Student: Which surface of this flavin-nucleotide-binding protein from Micrococcaceae does the minibinder cover? Here are the sequences.

Target: MMFEHPENKPVLTLTEEQCRKLLDNTRHGRFAFADGPKIEIFPINYVRDGDLLYFRTAPGSKLAAAEHGLDVAFETDGILPEQAWSVVVRGVARMVTDTAELDHVRQLGIAPWVPTLKDFFASISIEELSGRHFIFGRQPERDEDGGFRYDPDLKTSEPPRHPDTSRLSRHDGSAN

Starting binder: SEYERIEKRFEKTVEELKKLGAKEYEKEIKKLRKALDEADDLQSANTAAVFLEFYLDYYEKKLQ

Predicted complex (target, then binder):
Amino acid sequence: MMFEHPENKPVLTLTEEQCRKLLDNTRHGRFAFADGPKIEIFPINYVRDGDLLYFRTAPGSKLAAAEHGLDVAFETDGILPEQAWSVVVRGVARMVTDTAELDHVRQLGIAPWVPTLKDFFASISIEELSGRHFIFGRQPERDEDGGFRYDPDLKTSEPPRHPDTSRLSRHDGSAN
Amino acid sequence: SEYERIEKRFEKTVEELKKLGAKEYEKEIKKLRKALDEADDLQSANTAAVFLEFYLDYYEKKLQ
């Protein structure tokens, strides 16, 4: 099965193709960037077009990040009763200023986040793309003796794998 | 409606899996259909449909 998780591996890596398809079928996520010593995170409405995520914003720190060309992160996810997915994009934010590009972006149908007197458009380049699939399970319960069931002898006999995604960036830290 | 579009997309994928004889996915189809029916936002509903399309893509590659 495509999403077959071994018992001790509740997280699988999505392929780039799968990540891009999920980005095409979702319209909101979280935009993150450094603002001096602080990390800022804001919800955005977006549309993927090729190797760019476009979003619409009012004047403020999101627009300033795009004006300064900051390195940024974007995350979106979907949650089902027994499973979920998450996609992270890392790249560079830029303000959209070219007239032909603005005309194109206006046709993508990005919902305004709030009514404003002026709306600007920005893009996030997709320079790194990674996705994960999660299965939800019952958390191990302590029995009356405080024990857990755990198999310490796990050799990674790999389950049937997703198509090879080794050329994509990965969330290979134990992301718990 | 958007939900009706997603449902039609989902059922089209179910039909394609049936044409290919992918009986082994019947349990996953039921699971994803339930998730679609119970979704309380468009992103979750789209997730169910897209996941079924991933199963179709995987099965088609397996046949090649």

Tutor: It covers the target's N-terminal tail, a nearby helix, and adjoining strands and loops, mostly using its own third helix. All structures and binding verdicts here come from computation, not experiment. Each mutant is compared with the parent, the best design so far.

Student: Binder Q43, in helix 3, lies against target T26 and H28 and hydrogen-bonds to H28, T76 and the D77 backbone. What does Q43E do?

Tutor: It is predicted to destabilize the complex severely, leaving no reliable placement. Glutamate lacks the amide's hydrogen-bond donor, which this arrangement may need.

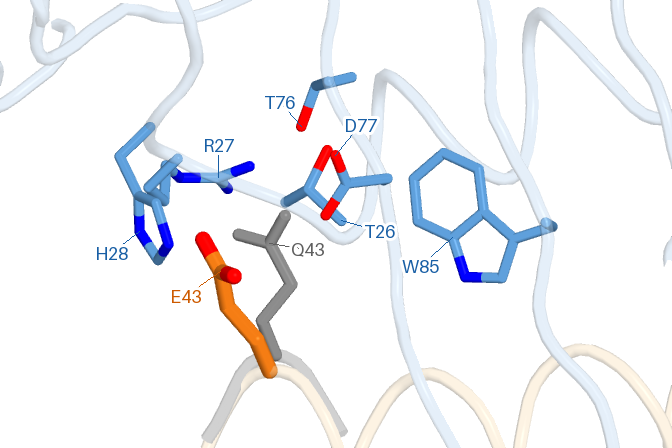
Q43E overlaid on the parent's pose near target H28, T76 and D77, with the old side chain gray, the new orange and target residues blue. Throughout, dashed lines are the polar contacts of just the one model drawn; a bond that most other predictions lack is treated as absent in the text.

Student: Y58, further along helix 3, rests on target M2. What about Y58A?

Tutor: That mutant is more likely to bind, by the model, and becomes the parent. Alanine only grazes target M2 and E4, and binder D57 loses its salt bridge to target K21. Perhaps the ring crowded the tail.

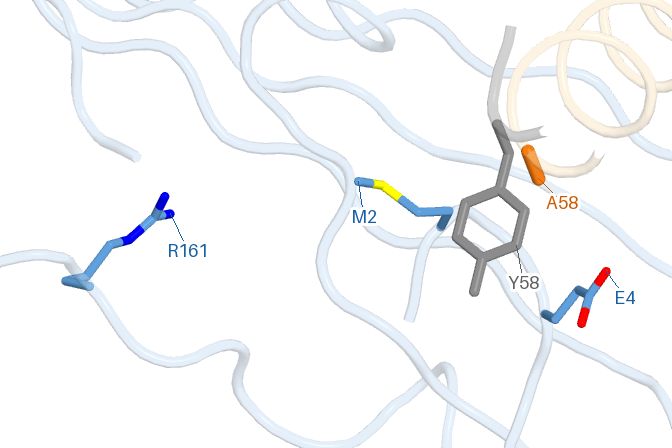
Y58A with target M2 and E4.

Student: K31, in helix 2, forms a salt bridge with target E82. And K31E?

Tutor: Predicted stability hardly changes, so the parent stays. The bridge disappears and the binder repositions, bringing its A35 against target P81. That charge pair seems dispensable.

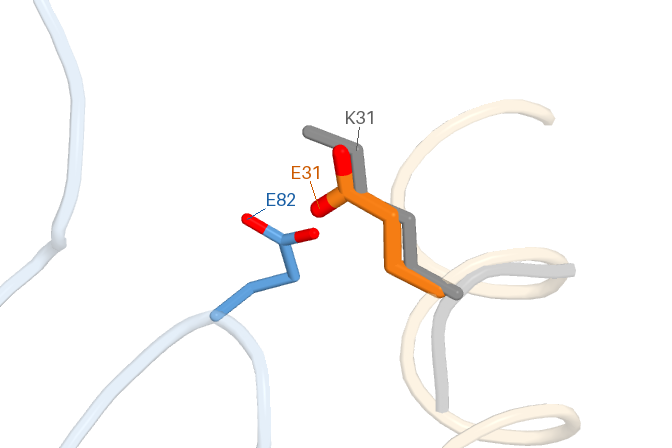
K31E with target E82.

Student: A58 just brushes target M2 and E4. What happens with A58L?

Tutor: The model makes binding far less likely and cannot settle on a pose. Branched leucine may fit poorly beside the tail, though size alone cannot explain it, since tyrosine was accommodated.

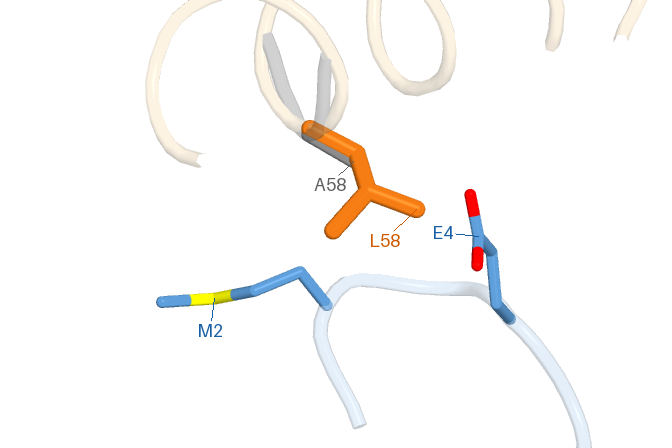
A58L overlaid on the parent's pose near target M2 and E4.

Student: E53, in helix 3, lies along target K21 and pairs with its charge. How does E53D fare?

Tutor: A large destabilization is predicted. Aspartate still touches K21 but loses the salt bridge, probably because it is shorter. Binder D57 picks up a bridge to K21, apparently without compensating.

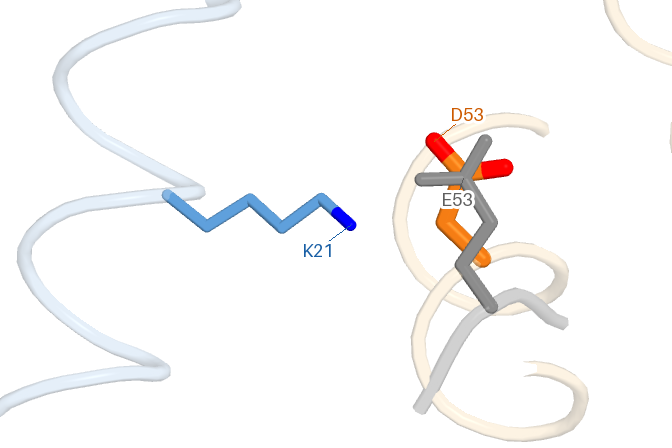
E53D with target K21.

Student: F51, midway along helix 3, nestles among target F3, L80, Q83, W85 and H133. What about F51D?

Tutor: It is much less likely to bind, by the model, and has no dependable pose. Burying a charge among these largely nonpolar side chains is probably costly.

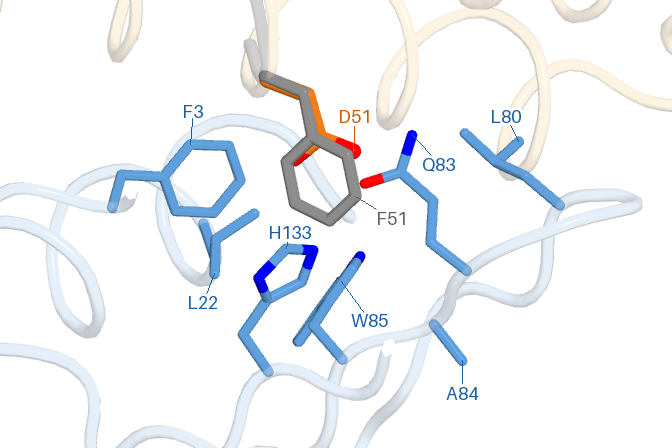
F51D overlaid on the parent's pose near target F3, L80, W85 and H133.

Student: One turn later, F54 contacts target F3, Q18, K21 and L22. What does F54Y do?

Tutor: The prediction is a strongly destabilized complex with no trustworthy arrangement. The added hydroxyl may lack room or a hydrogen-bond partner.

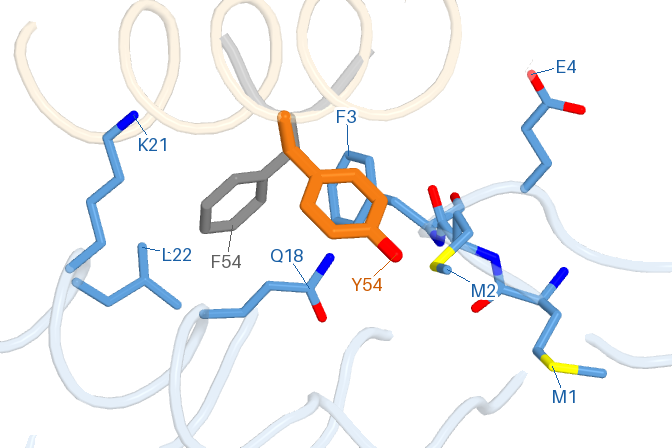
F54Y overlaid on the parent's pose near target F3, Q18, K21 and L22.

Student: And F54A, replacing the ring in that same pocket?

Tutor: Binding becomes far less likely, by the model, and placement is again uncertain. Alanine presumably leaves unfilled the space between the target's tail and helix.

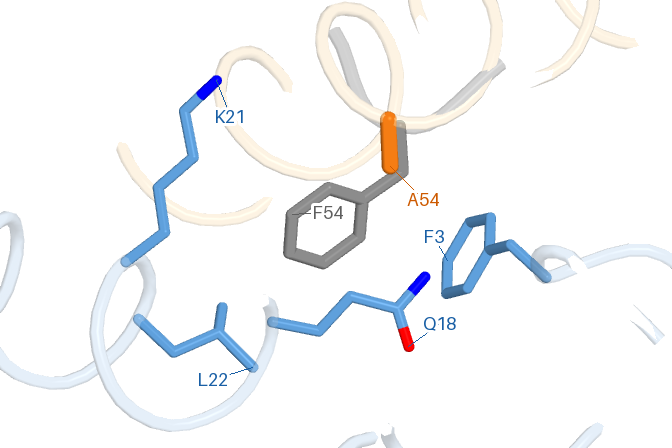
F54A overlaid on the parent's pose near target F3, Q18, K21 and L22.

Student: Back at F51, beside target F3, L80, Q83, W85 and H133, what about F51L?

Tutor: It is predicted to stabilize the complex and is carried forward with Y58A. Leucine keeps target F3 and H133 as the binder resettles, bringing its T47 against target L22. A smaller hydrophobic group may let the helix seat better.

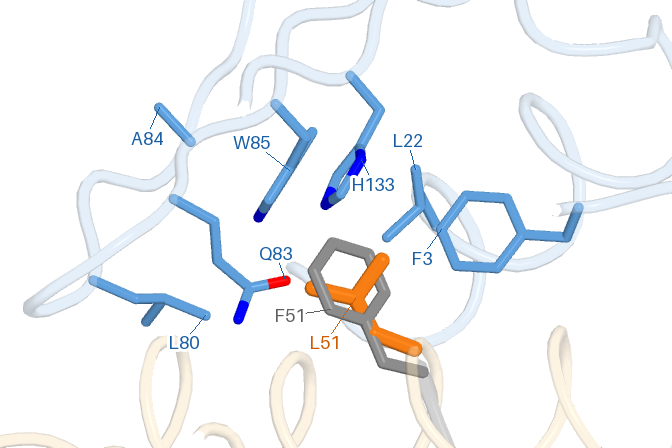
F51L with target F3, L80, W85 and H133.

Student: D41, in the loop before helix 3, has no consistent target partner. And D41S?

Tutor: By the model, it is less likely to bind. Serine finds no partner either, and binder Y25 loses contact with target E4. The contacts offer no clear explanation.

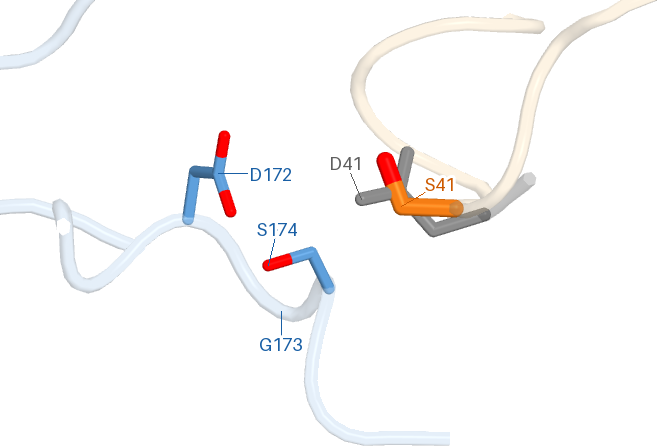
D41S with target D172, G173 and S174.

Student: In this parent, Q43 touches target T26 and hydrogen-bonds to the backbone of R27 and H28. What does Q43E do here?

Tutor: The predicted likelihood of binding is about the same, and the parent stays. Glutamate keeps those backbone bonds, perhaps because this pose offers donors it can accept from. One mutation can thus behave differently in different parents.

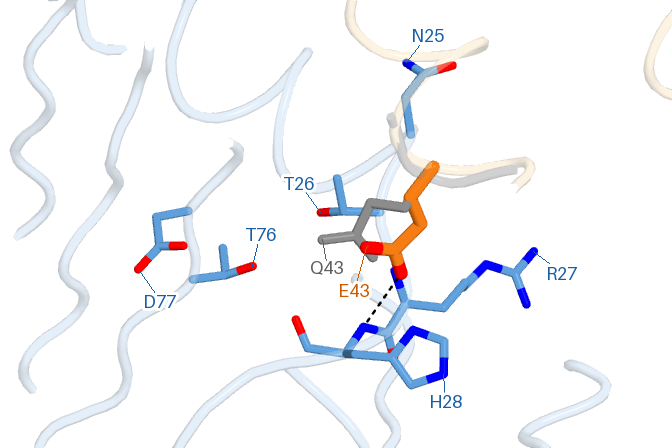
Q43E with target T26, R27 and H28.

Student: K62, near the binder's C-terminus, forms a salt bridge with target E4. What about K62E?

Tutor: This mutation is predicted to destabilize the complex. It puts a negative charge beside E4, and binder L51 loses target F3, suggesting that repulsion disturbs the tail.

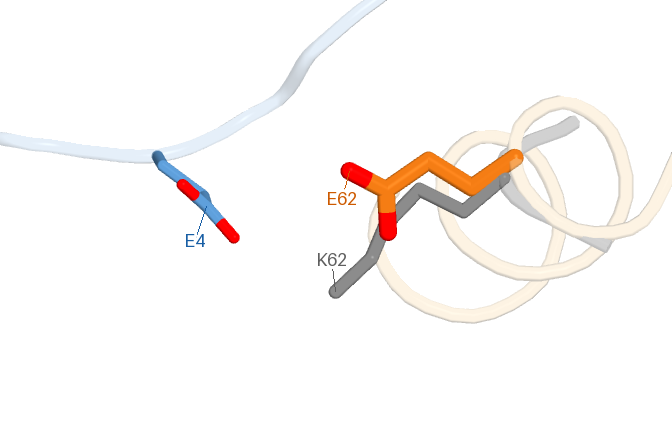
K62E with target E4.

Student: K27, in helix 2, makes no lasting target contact. And K27E?

Tutor: The model finds binding about as likely, so it is not kept. Glutamate also has no steady partner, which probably explains the tolerance.

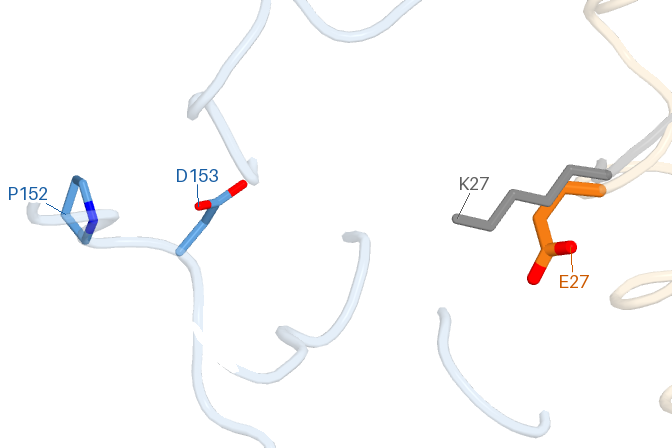
K27E with target P152 and D153.

Student: A48, in helix 3, skims target L80. How does A48S fare?

Tutor: Predicted stability is essentially unchanged, and the parent stands. Serine skims L80 too, so its hydroxyl seems to add little.

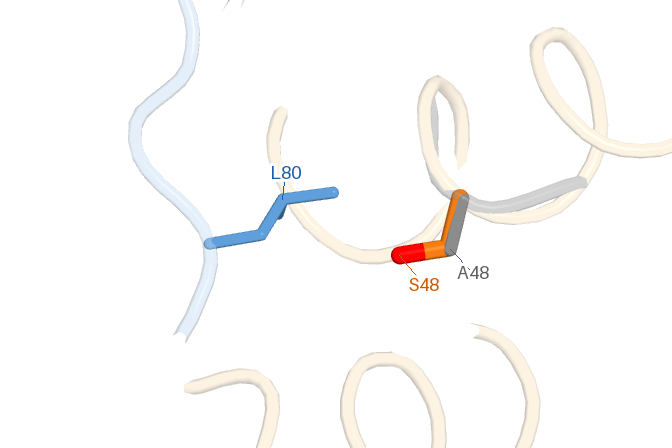
A48S with target L80.

Student: F54 still sits among target F3, Q18, K21 and L22. What about F54Y now that L51 is present?

Tutor: Once more, it is far less likely to bind, by the model. The binder moves, tyrosine loses target L22, and binder R9 loses its hydrogen bond to target N25. The pocket seems ill suited to a hydroxyl.

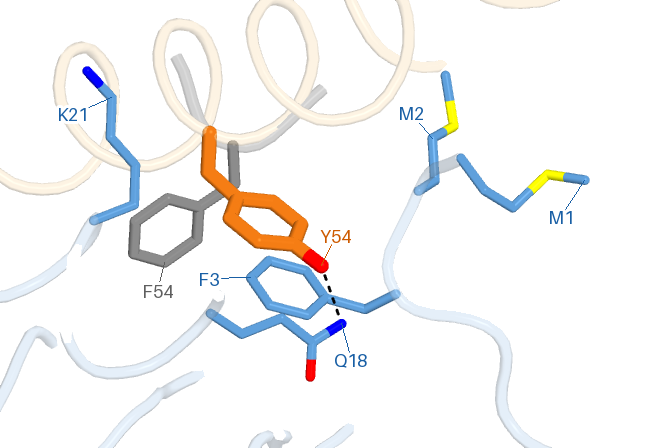
F54Y with target F3, Q18 and K21, the parent overlaid on the new pose.

Student: D57, late in helix 3, only grazes target M1 and K21. What does D57E do?

Tutor: It neither stabilizes nor destabilizes the predicted complex appreciably, and is left behind. The longer side chain makes a salt bridge to K21, but contacts lost elsewhere may offset it.

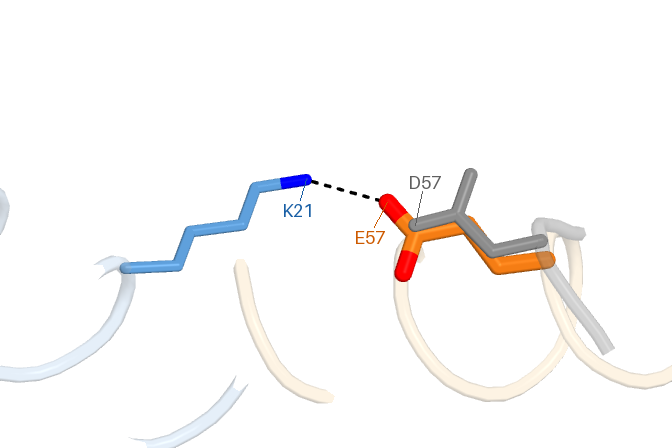
D57E with target K21.

Student: What about Q43S, where glutamine meets target T26 and the R27 and H28 backbone?

Tutor: The model rates it less likely to bind. Serine merely brushes target N25 and T26, and is probably too short for the backbone hydrogen bonds.

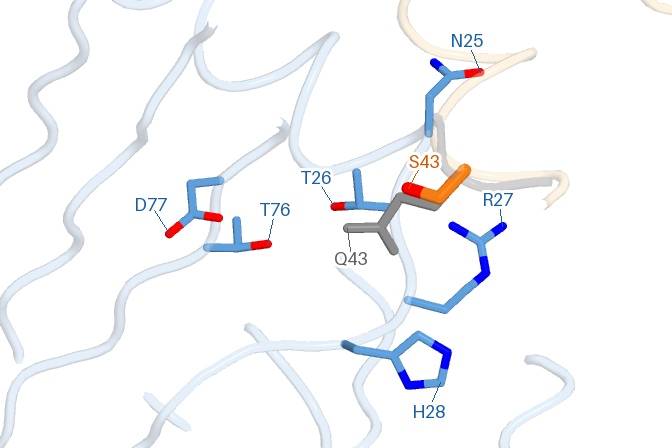
Q43S with target N25, T26, R27 and H28.

Student: N46, early in helix 3, lightly touches target N25. And N46D?

Tutor: It is predicted to destabilize the complex greatly. Aspartate makes similarly faint contact, while binder Q43 loses its bond to the target's R27 backbone. An unpaired charge may be costly here.

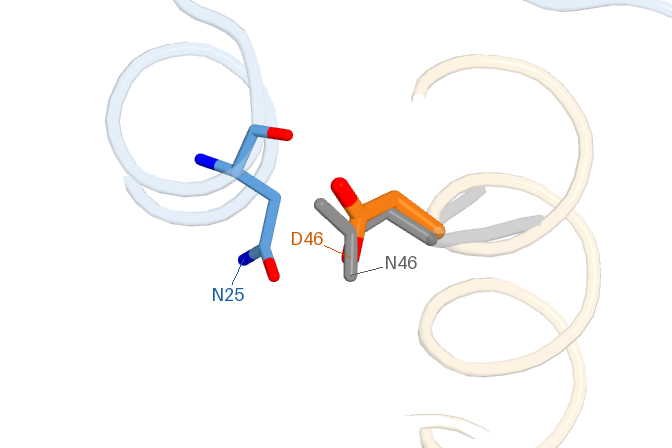
N46D with target N25, the parent overlaid on the new pose.

Student: And N46I, at that same light contact with target N25?

Tutor: This mutant is more likely to bind, by the model, and becomes the parent. Isoleucine sits firmly against N25, binder T47 gains target G78 and L80, and binder E28 hydrogen-bonds to target Q83. Nonpolar packing probably helps, since T47 made the same gains in N46D.

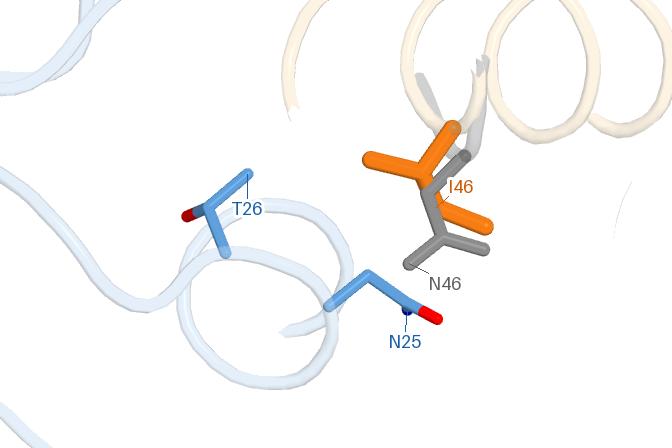
N46I with target N25 and T26.

Student: Which design comes out best overall?

Tutor: N46I+F51L+Y58A, which has a confidently modelled interface and is far more likely to bind than the start, by the model.

Final binder: SEYERIEKRFEKTVEELKKLGAKEYEKEIKKLRKALDEADDLQSAITAAVLLEFYLDAYEKKLQ

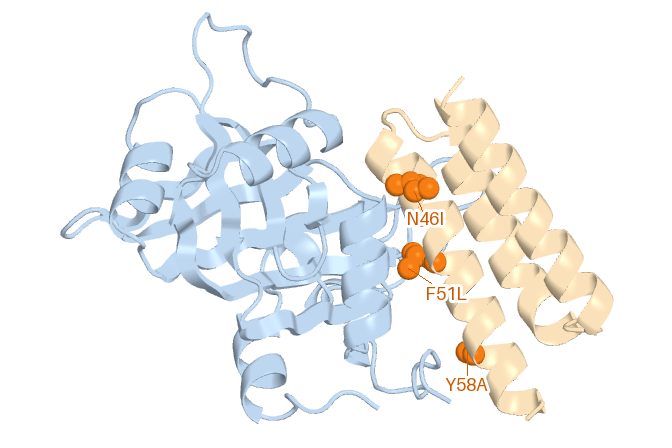
The final complex, with the target pale blue, the binder pale orange and the mutated side chains as orange spheres.

Student: So what does this target want from a binder?

Tutor: The predictions favor a helix with a closely fitted hydrophobic face: phenylalanine at 54 against target F3, Q18, K21 and L22, leucine at 51 against W85 and H133, and isoleucine at 46 against N25. Binder T47 and V50 complete that face, though neither was varied. Around it, they favor glutamine at 43 reaching the target backbone, glutamate at 53 pairing with target K21, and alanine at 58 beside the tail.

They disfavor aspartate at 46, 51 or 53, tyrosine or alanine at 54, leucine at 58, serine at 41 or 43, and glutamate at 62 near target E4. Glutamate at 43 is tolerated in only one of the parents tried, while the changes at 27, 31, 48 and 57 make little predicted difference.